Editing a minibinder against the Arf-GAP domain of cnt-1

The target is the Arf-GAP domain of Caenorhabditis elegans cnt-1 (Arf-GAP with ANK repeat and PH domain-containing protein).

Target sequence: TTAFEQVRRVPGNEVCADCGSPAPKWVSINLGVVLCIECSGAHRSLGVQTSKVRSLCMDSIDNELRDVLLALGNRQVNEIFLAHLPPADSIVPPQINEKSARPAREAWIKAKYVERRFAVAEDTRA

Starting binder: SRAEIIRELKEILREAKRKGDLKEAAEEAKEVFSDLVDEEELAALDVEEDENDLFVVIIKVLRVLVRQIFTPASIVSVLLVYQ

Every structure and binding outcome here is a computed prediction, with no affinity measurement behind it.

Q: Step 1 combines Arg14Tyr, Phe55Gln and Pro72His. Binder Arg14 has no lasting target contact, Phe55 rests against target Ile29, Asn30 and Lys52, and Pro72 meets target Gln76. What happens?

A: The predicted loss is large, so the starting binder remains the working design. No reliable bound arrangement emerges. Losing the phenylalanine ring is a plausible cause, but the edits cannot be separated.

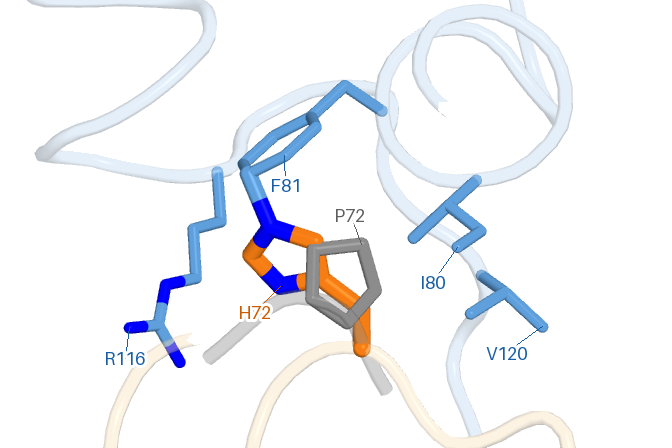
Pro72His near target Ile80, Phe81, Arg116 and Val120, with the old binder overlaid on the new pose, the old side chain gray, the new orange and target residues blue. Only one of the repeated predictions is pictured each time, with dashes for its possible hydrogen bonds; the text follows the consensus of the predictions, so the two can differ.

Q: Binder Tyr82, in helix 5, lies against target Asn30, Gln49 and Lys52 and hydrogen-bonds to that lysine. How does Tyr82Trp fare in step 2?

A: It is predicted to bind worse and is dropped. Tryptophan reaches target Val48 and makes a backbone hydrogen bond with Gln49, but the bond to Lys52 disappears. Binder Phe55 also leaves that lysine, while binder Asp53 pairs with it. In this setting, the exchange seems unfavorable.

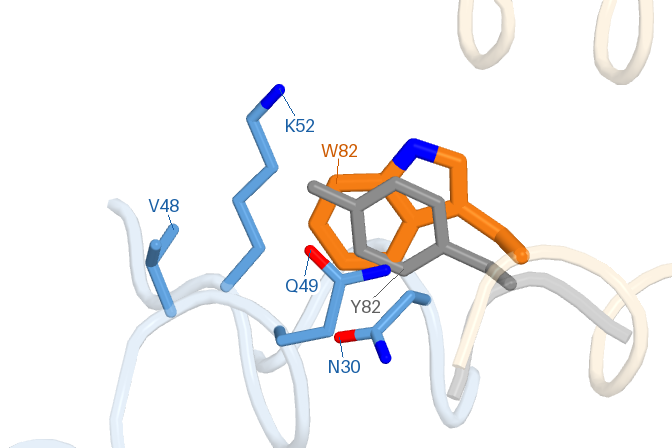
Tyr82Trp beside target Asn30, Val48, Gln49 and Lys52.

Q: Step 3 makes Lys23Gln in helix 2, where the lysine has no regular target partner. Does it matter?

A: The prediction is essentially unchanged, and the edit is not kept. Glutamine finds no partner either, which probably explains the indifference despite some contact shifts elsewhere.

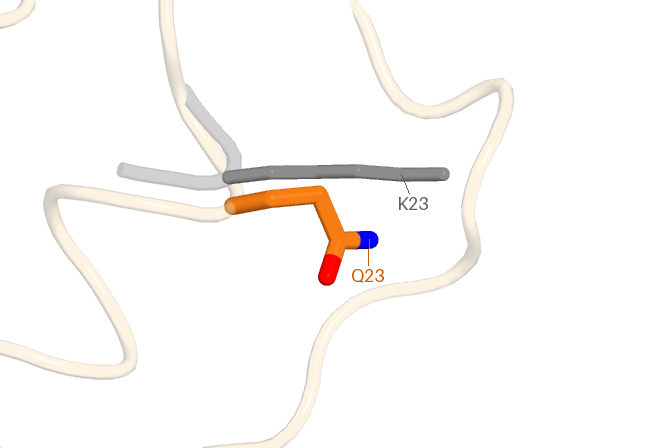
Lys23Gln, with no target residue close enough to draw.

Q: Binder Ser74, in helix 5, has no consistent contact with the target. What does Ser74Ala do in step 4?

A: It brings a predicted gain and enters the working design. Alanine only grazes target Arg125 and Ala126, while binder Lys60 gains a salt bridge to target Glu64. Alanine favors helices more than serine does, so it may steady this binding helix.

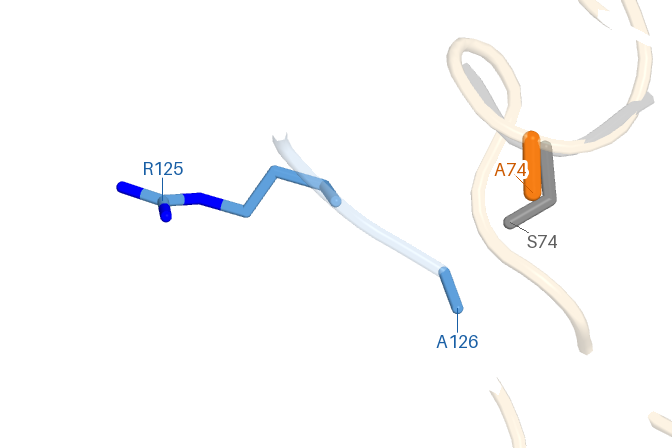
Ser74Ala near target Arg125 and Ala126.

Q: Step 5 makes Ile59Met in helix 4, where isoleucine sits against target Glu64, Leu65 and Val68. What follows?

A: The variant is a far poorer predicted binder, so isoleucine stays. Methionine keeps target Leu65 and Val68 but leaves Glu64, and binder Lys60 and Arg63 lose their salt bridges. A longer side chain without beta branching may disturb the fit beside these charged pairs.

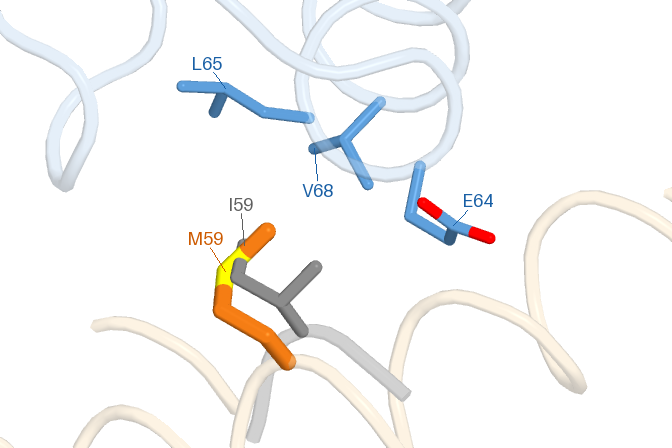
Ile59Met with target Glu64, Leu65 and Val68.

Q: Binder Arg63, in helix 4, forms salt bridges with target Glu64 and Asp67. How does Arg63Lys compare in step 6?

A: It is expected to reduce affinity and is set aside. Lysine pairs only with target Glu64, which loses its bridge to binder Lys60. Arginine's broad guanidinium group likely spans the acidic patch more easily.

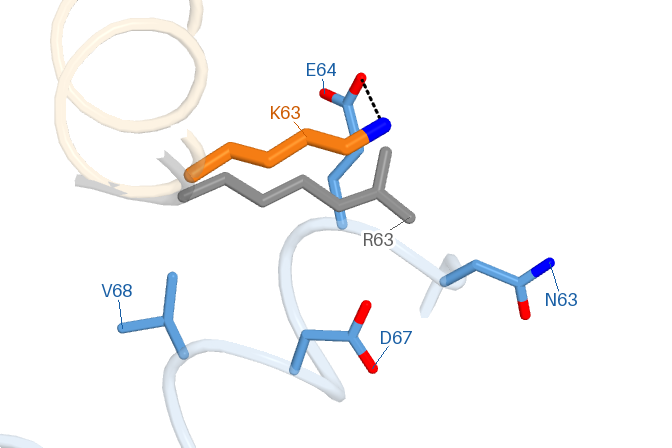
Arg63Lys with target Asn63, Glu64, Asp67 and Val68.

Q: The binder's terminal Gln83 touches target Thr50 and hydrogen-bonds to its backbone and to target Arg116. What comes of Gln83Tyr in step 7?

A: It comes out far behind in the prediction and is discarded. The binder can no longer be placed with confidence. A bulky phenol probably cannot reproduce the way glutamine's amide both donates and accepts hydrogen bonds here.

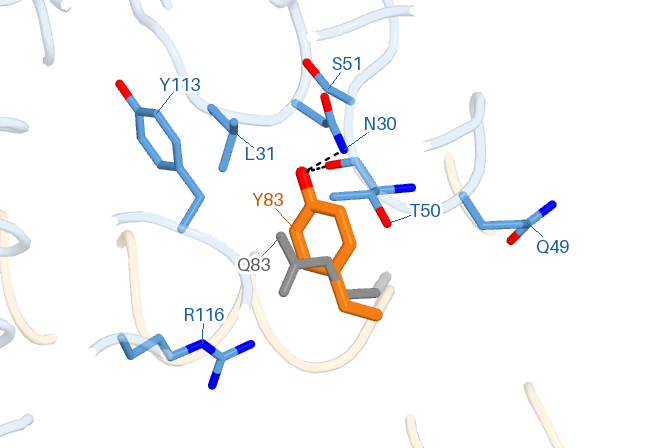
Gln83Tyr amid target residues including Thr50, Tyr113 and Arg116.

Q: Step 8 tries Leu79Met in helix 5, where leucine contacts target Asn30. What is the effect?

A: Predicted binding holds level, and leucine stays. Methionine also reaches target Leu31 and Leu72, but binder salt bridges from Lys60 to target Glu64 and from Arg63 to target Asp67 lapse, perhaps offsetting the added packing.

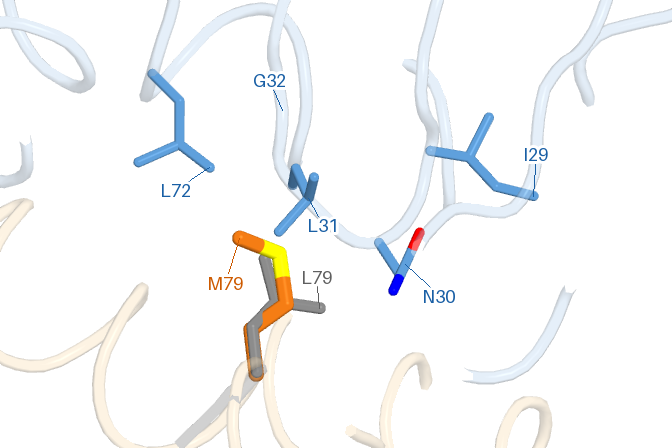
Leu79Met near target Asn30, Leu31 and Leu72.

Q: Binder Arg2, at the start of helix 1, makes no lasting target contact. What about Arg2Val in step 9?

A: It is predicted to bind much worse and is rejected. No dependable complex emerges, and the contacts do not explain why.

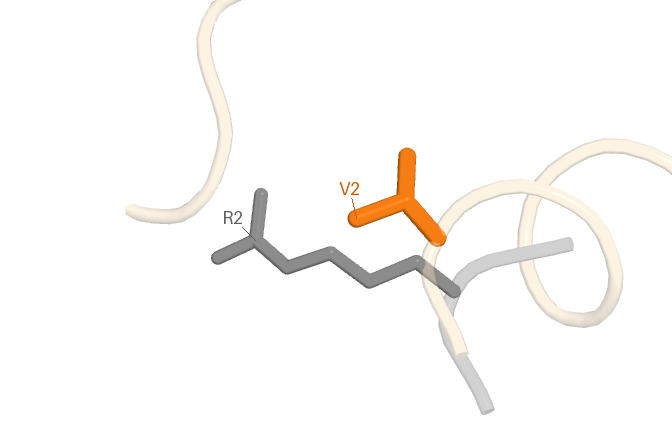
Arg2Val, with the old binder overlaid on the new pose and no target residue nearby.

Q: Step 10 joins Phe55Trp, Leu62Ala and Ala74Ser. Binder Phe55 touches target Ile29, Asn30 and Lys52, Leu62 meets target Val68, and Ala74 brushes target Arg125 and Ala126. How does the set do?

A: The prediction is about even, and none is adopted. Binder Trp55 and Ala62 keep their predecessors' partners, while Ser74 loses the faint contact. Since Ala74Ser undoes an earlier gain, the other edits may compensate.

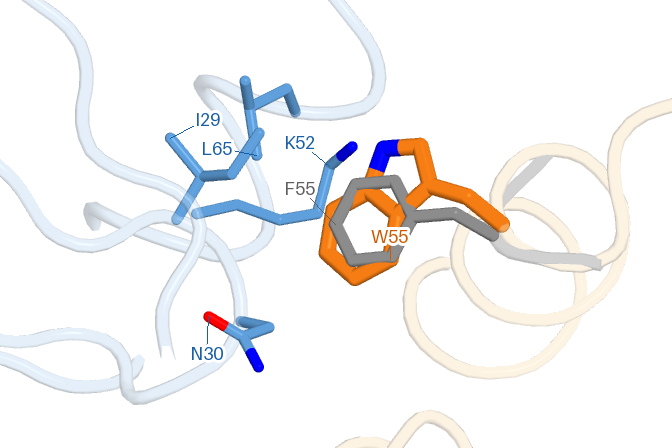
Phe55Trp with target Ile29, Asn30, Lys52 and Leu65.

Q: Step 11 combines Ala44Glu, Thr71Ser and Leu79Met. Binder Ala44 in helix 3 grazes target Glu64, loop residue Thr71 hydrogen-bonds to the backbone of target Ala126, and Leu79 meets target Asn30. What results?

A: A slight predicted gain carries all three into the working design. Binder Glu44 and Ser71 preserve the old contacts, and Met79 adds target Leu31 and Leu72, now without costing salt bridges. That packing may help, although methionine alone made no clear difference.

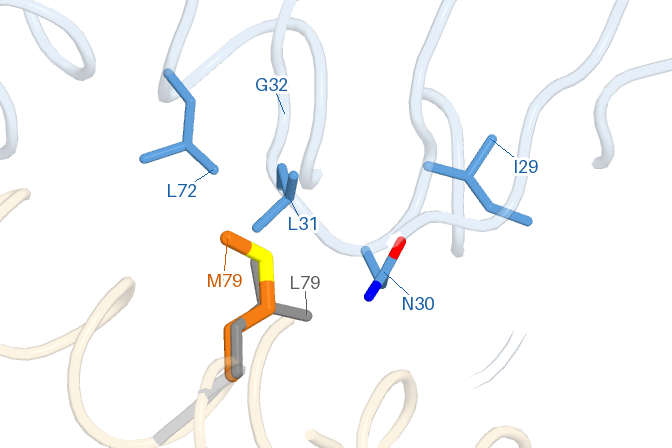
Leu79Met beside target Ile29, Asn30, Leu31 and Leu72.

Q: Binder Leu80, in helix 5, leans on target Phe81 and Arg116. How does Leu80Asp fare in step 12?

A: Expected affinity hardly moves, and leucine is retained. Aspartate forms salt bridges with target Arg116 and Arg125, but gives up Phe81 and sits near the like-charged Glu122. The new attraction may roughly balance the repulsion and lost packing.

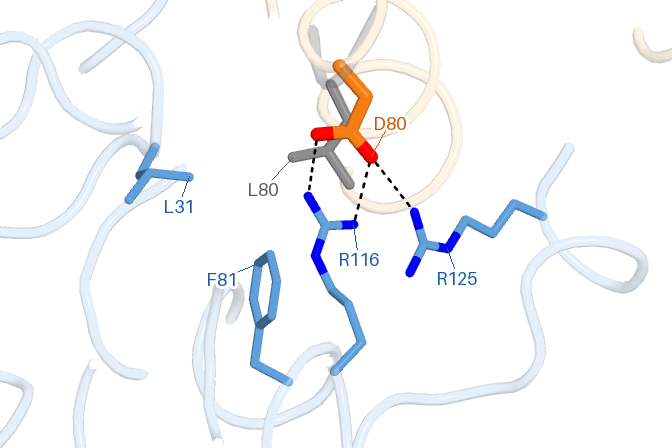
Leu80Asp with target Leu31, Phe81, Arg116 and Arg125.

Q: Step 13 makes Ala73Leu in helix 5, where alanine touches target Ile80. What changes?

A: The designs roughly tie in the prediction, so alanine stays. Leucine adds contact with target Arg125, but binder Lys10 comes near that positive charge and binder Lys60 loses its salt bridge, possibly cancelling any benefit.

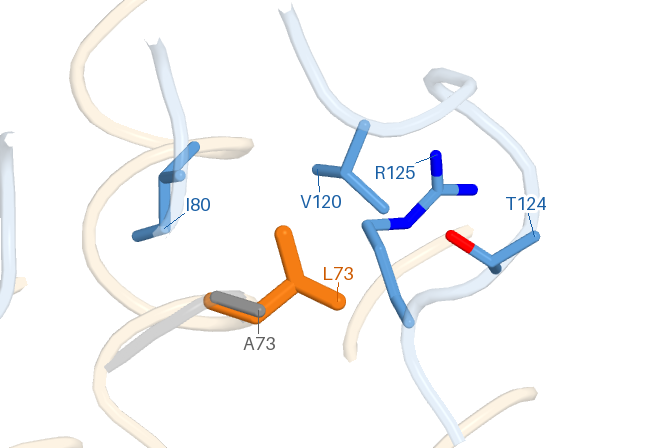
Ala73Leu near target Ile80, Val120, Thr124 and Arg125.

Q: Step 14 brings Ile59Val, Leu62Ala, Ala73Arg and Tyr82Trp. Binder Ile59 touches target Glu64 and Leu65, Leu62 target Val68, Ala73 target Ile80, and Tyr82 target Asn30, Gln49 and Lys52. How do they fare together?

A: They come out slightly ahead in the prediction and all join the working design. Binder Val59, still beta-branched, and Ala62 keep the same partners. Arg73 reaches target Val120 and hydrogen-bonds to Thr124, though near the positive Arg125. Trp82 hydrogen-bonds to the target backbone at Val48 and Gln49. These bonds may contribute, but tryptophan alone was unfavorable earlier, and no single edit can take the credit.

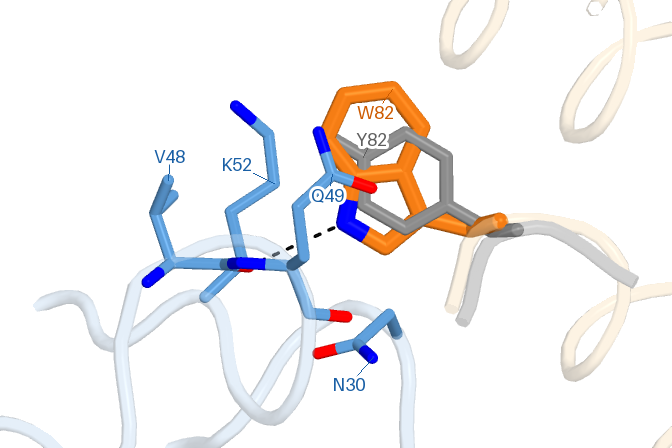
Tyr82Trp with target Asn30, Val48, Gln49 and Lys52.

Q: Binder Phe33, in helix 2, has no persistent target contact. What does Phe33Leu do in step 15?

A: It is expected to enhance affinity slightly and is kept. Leucine also stays off the target, so the contacts offer no explanation; altered packing within the binder is one possibility.

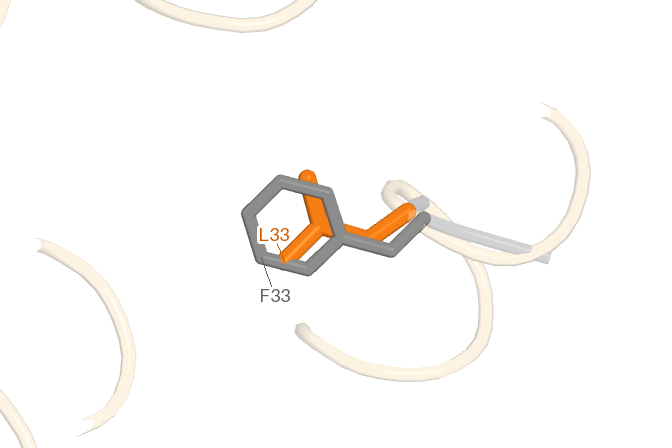
Phe33Leu, with no target residue within drawing range.

Q: Step 16 combines Glu44Gln, Arg63Lys, Ile69Asn and Trp82Tyr. Binder Glu44 grazes target Glu64, Arg63 bridges target Glu64 and Asp67, and loop residue Ile69 has no regular partner. Trp82 lies on target Asn30, Gln49 and Lys52 and bonds to Val48's backbone. What happens?

A: Predicted binding is about the same, and the working design stands. Binder Gln44 still grazes the target, Asn69 stays clear, Lys63 touches target Glu64 without a salt bridge, and Tyr82 regains its bond to target Lys52. The earlier single edits suggest that tyrosine may offset the cost of lysine.

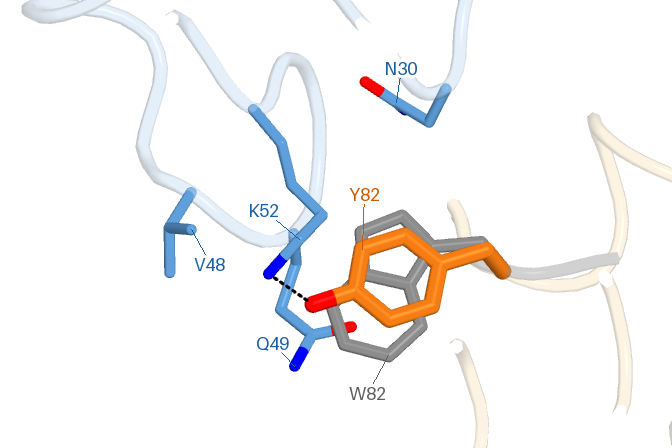
Trp82Tyr beside target Asn30, Val48, Gln49 and Lys52.

The best design overall comes from step 15. It carries Phe33Leu, Ala44Glu, Ile59Val, Leu62Ala, Thr71Ser, Ala73Arg, Ser74Ala, Leu79Met and Tyr82Trp, and is a far better predicted binder than the start, with a confidently modelled interface.

Final binder: SRAEIIRELKEILREAKRKGDLKEAAEEAKEVLSDLVDEEELAELDVEEDENDLFVVIVKVARVLVRQIFSPRAIVSVMLVWQ

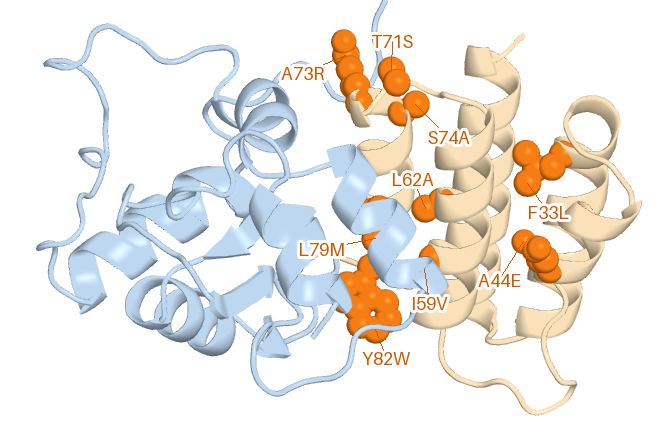
The final complex, with the target pale blue, the binder pale orange and side chains that differ from the start as orange spheres.

The predictions favor an interface carried by binder helices 4 and 5. On helix 4, they favor an aromatic ring at 55 against target Ile29, Asn30 and Lys52, isoleucine or valine at 59 against target Leu65, and Lys60 and Arg63 facing the target's acidic patch of Glu64 and Asp67. Alanine appears sufficient at 62, though it was tried only in combinations.

On helix 5, they favor alanine at 74 and retain nonpolar side chains at 75, 76 and 79 along target Leu72, Ile80 and Asn30. Binder position 80 accepts leucine or aspartate, 73 tolerates larger residues, and the choice between tyrosine and tryptophan at 82 may depend on accompanying edits. Terminal Gln83 suits target Thr50 and Arg116. The predictions argue against methionine at 59, tyrosine at 83, lysine alone at 63, valine at 2 and, with less certainty, removing the ring at 55.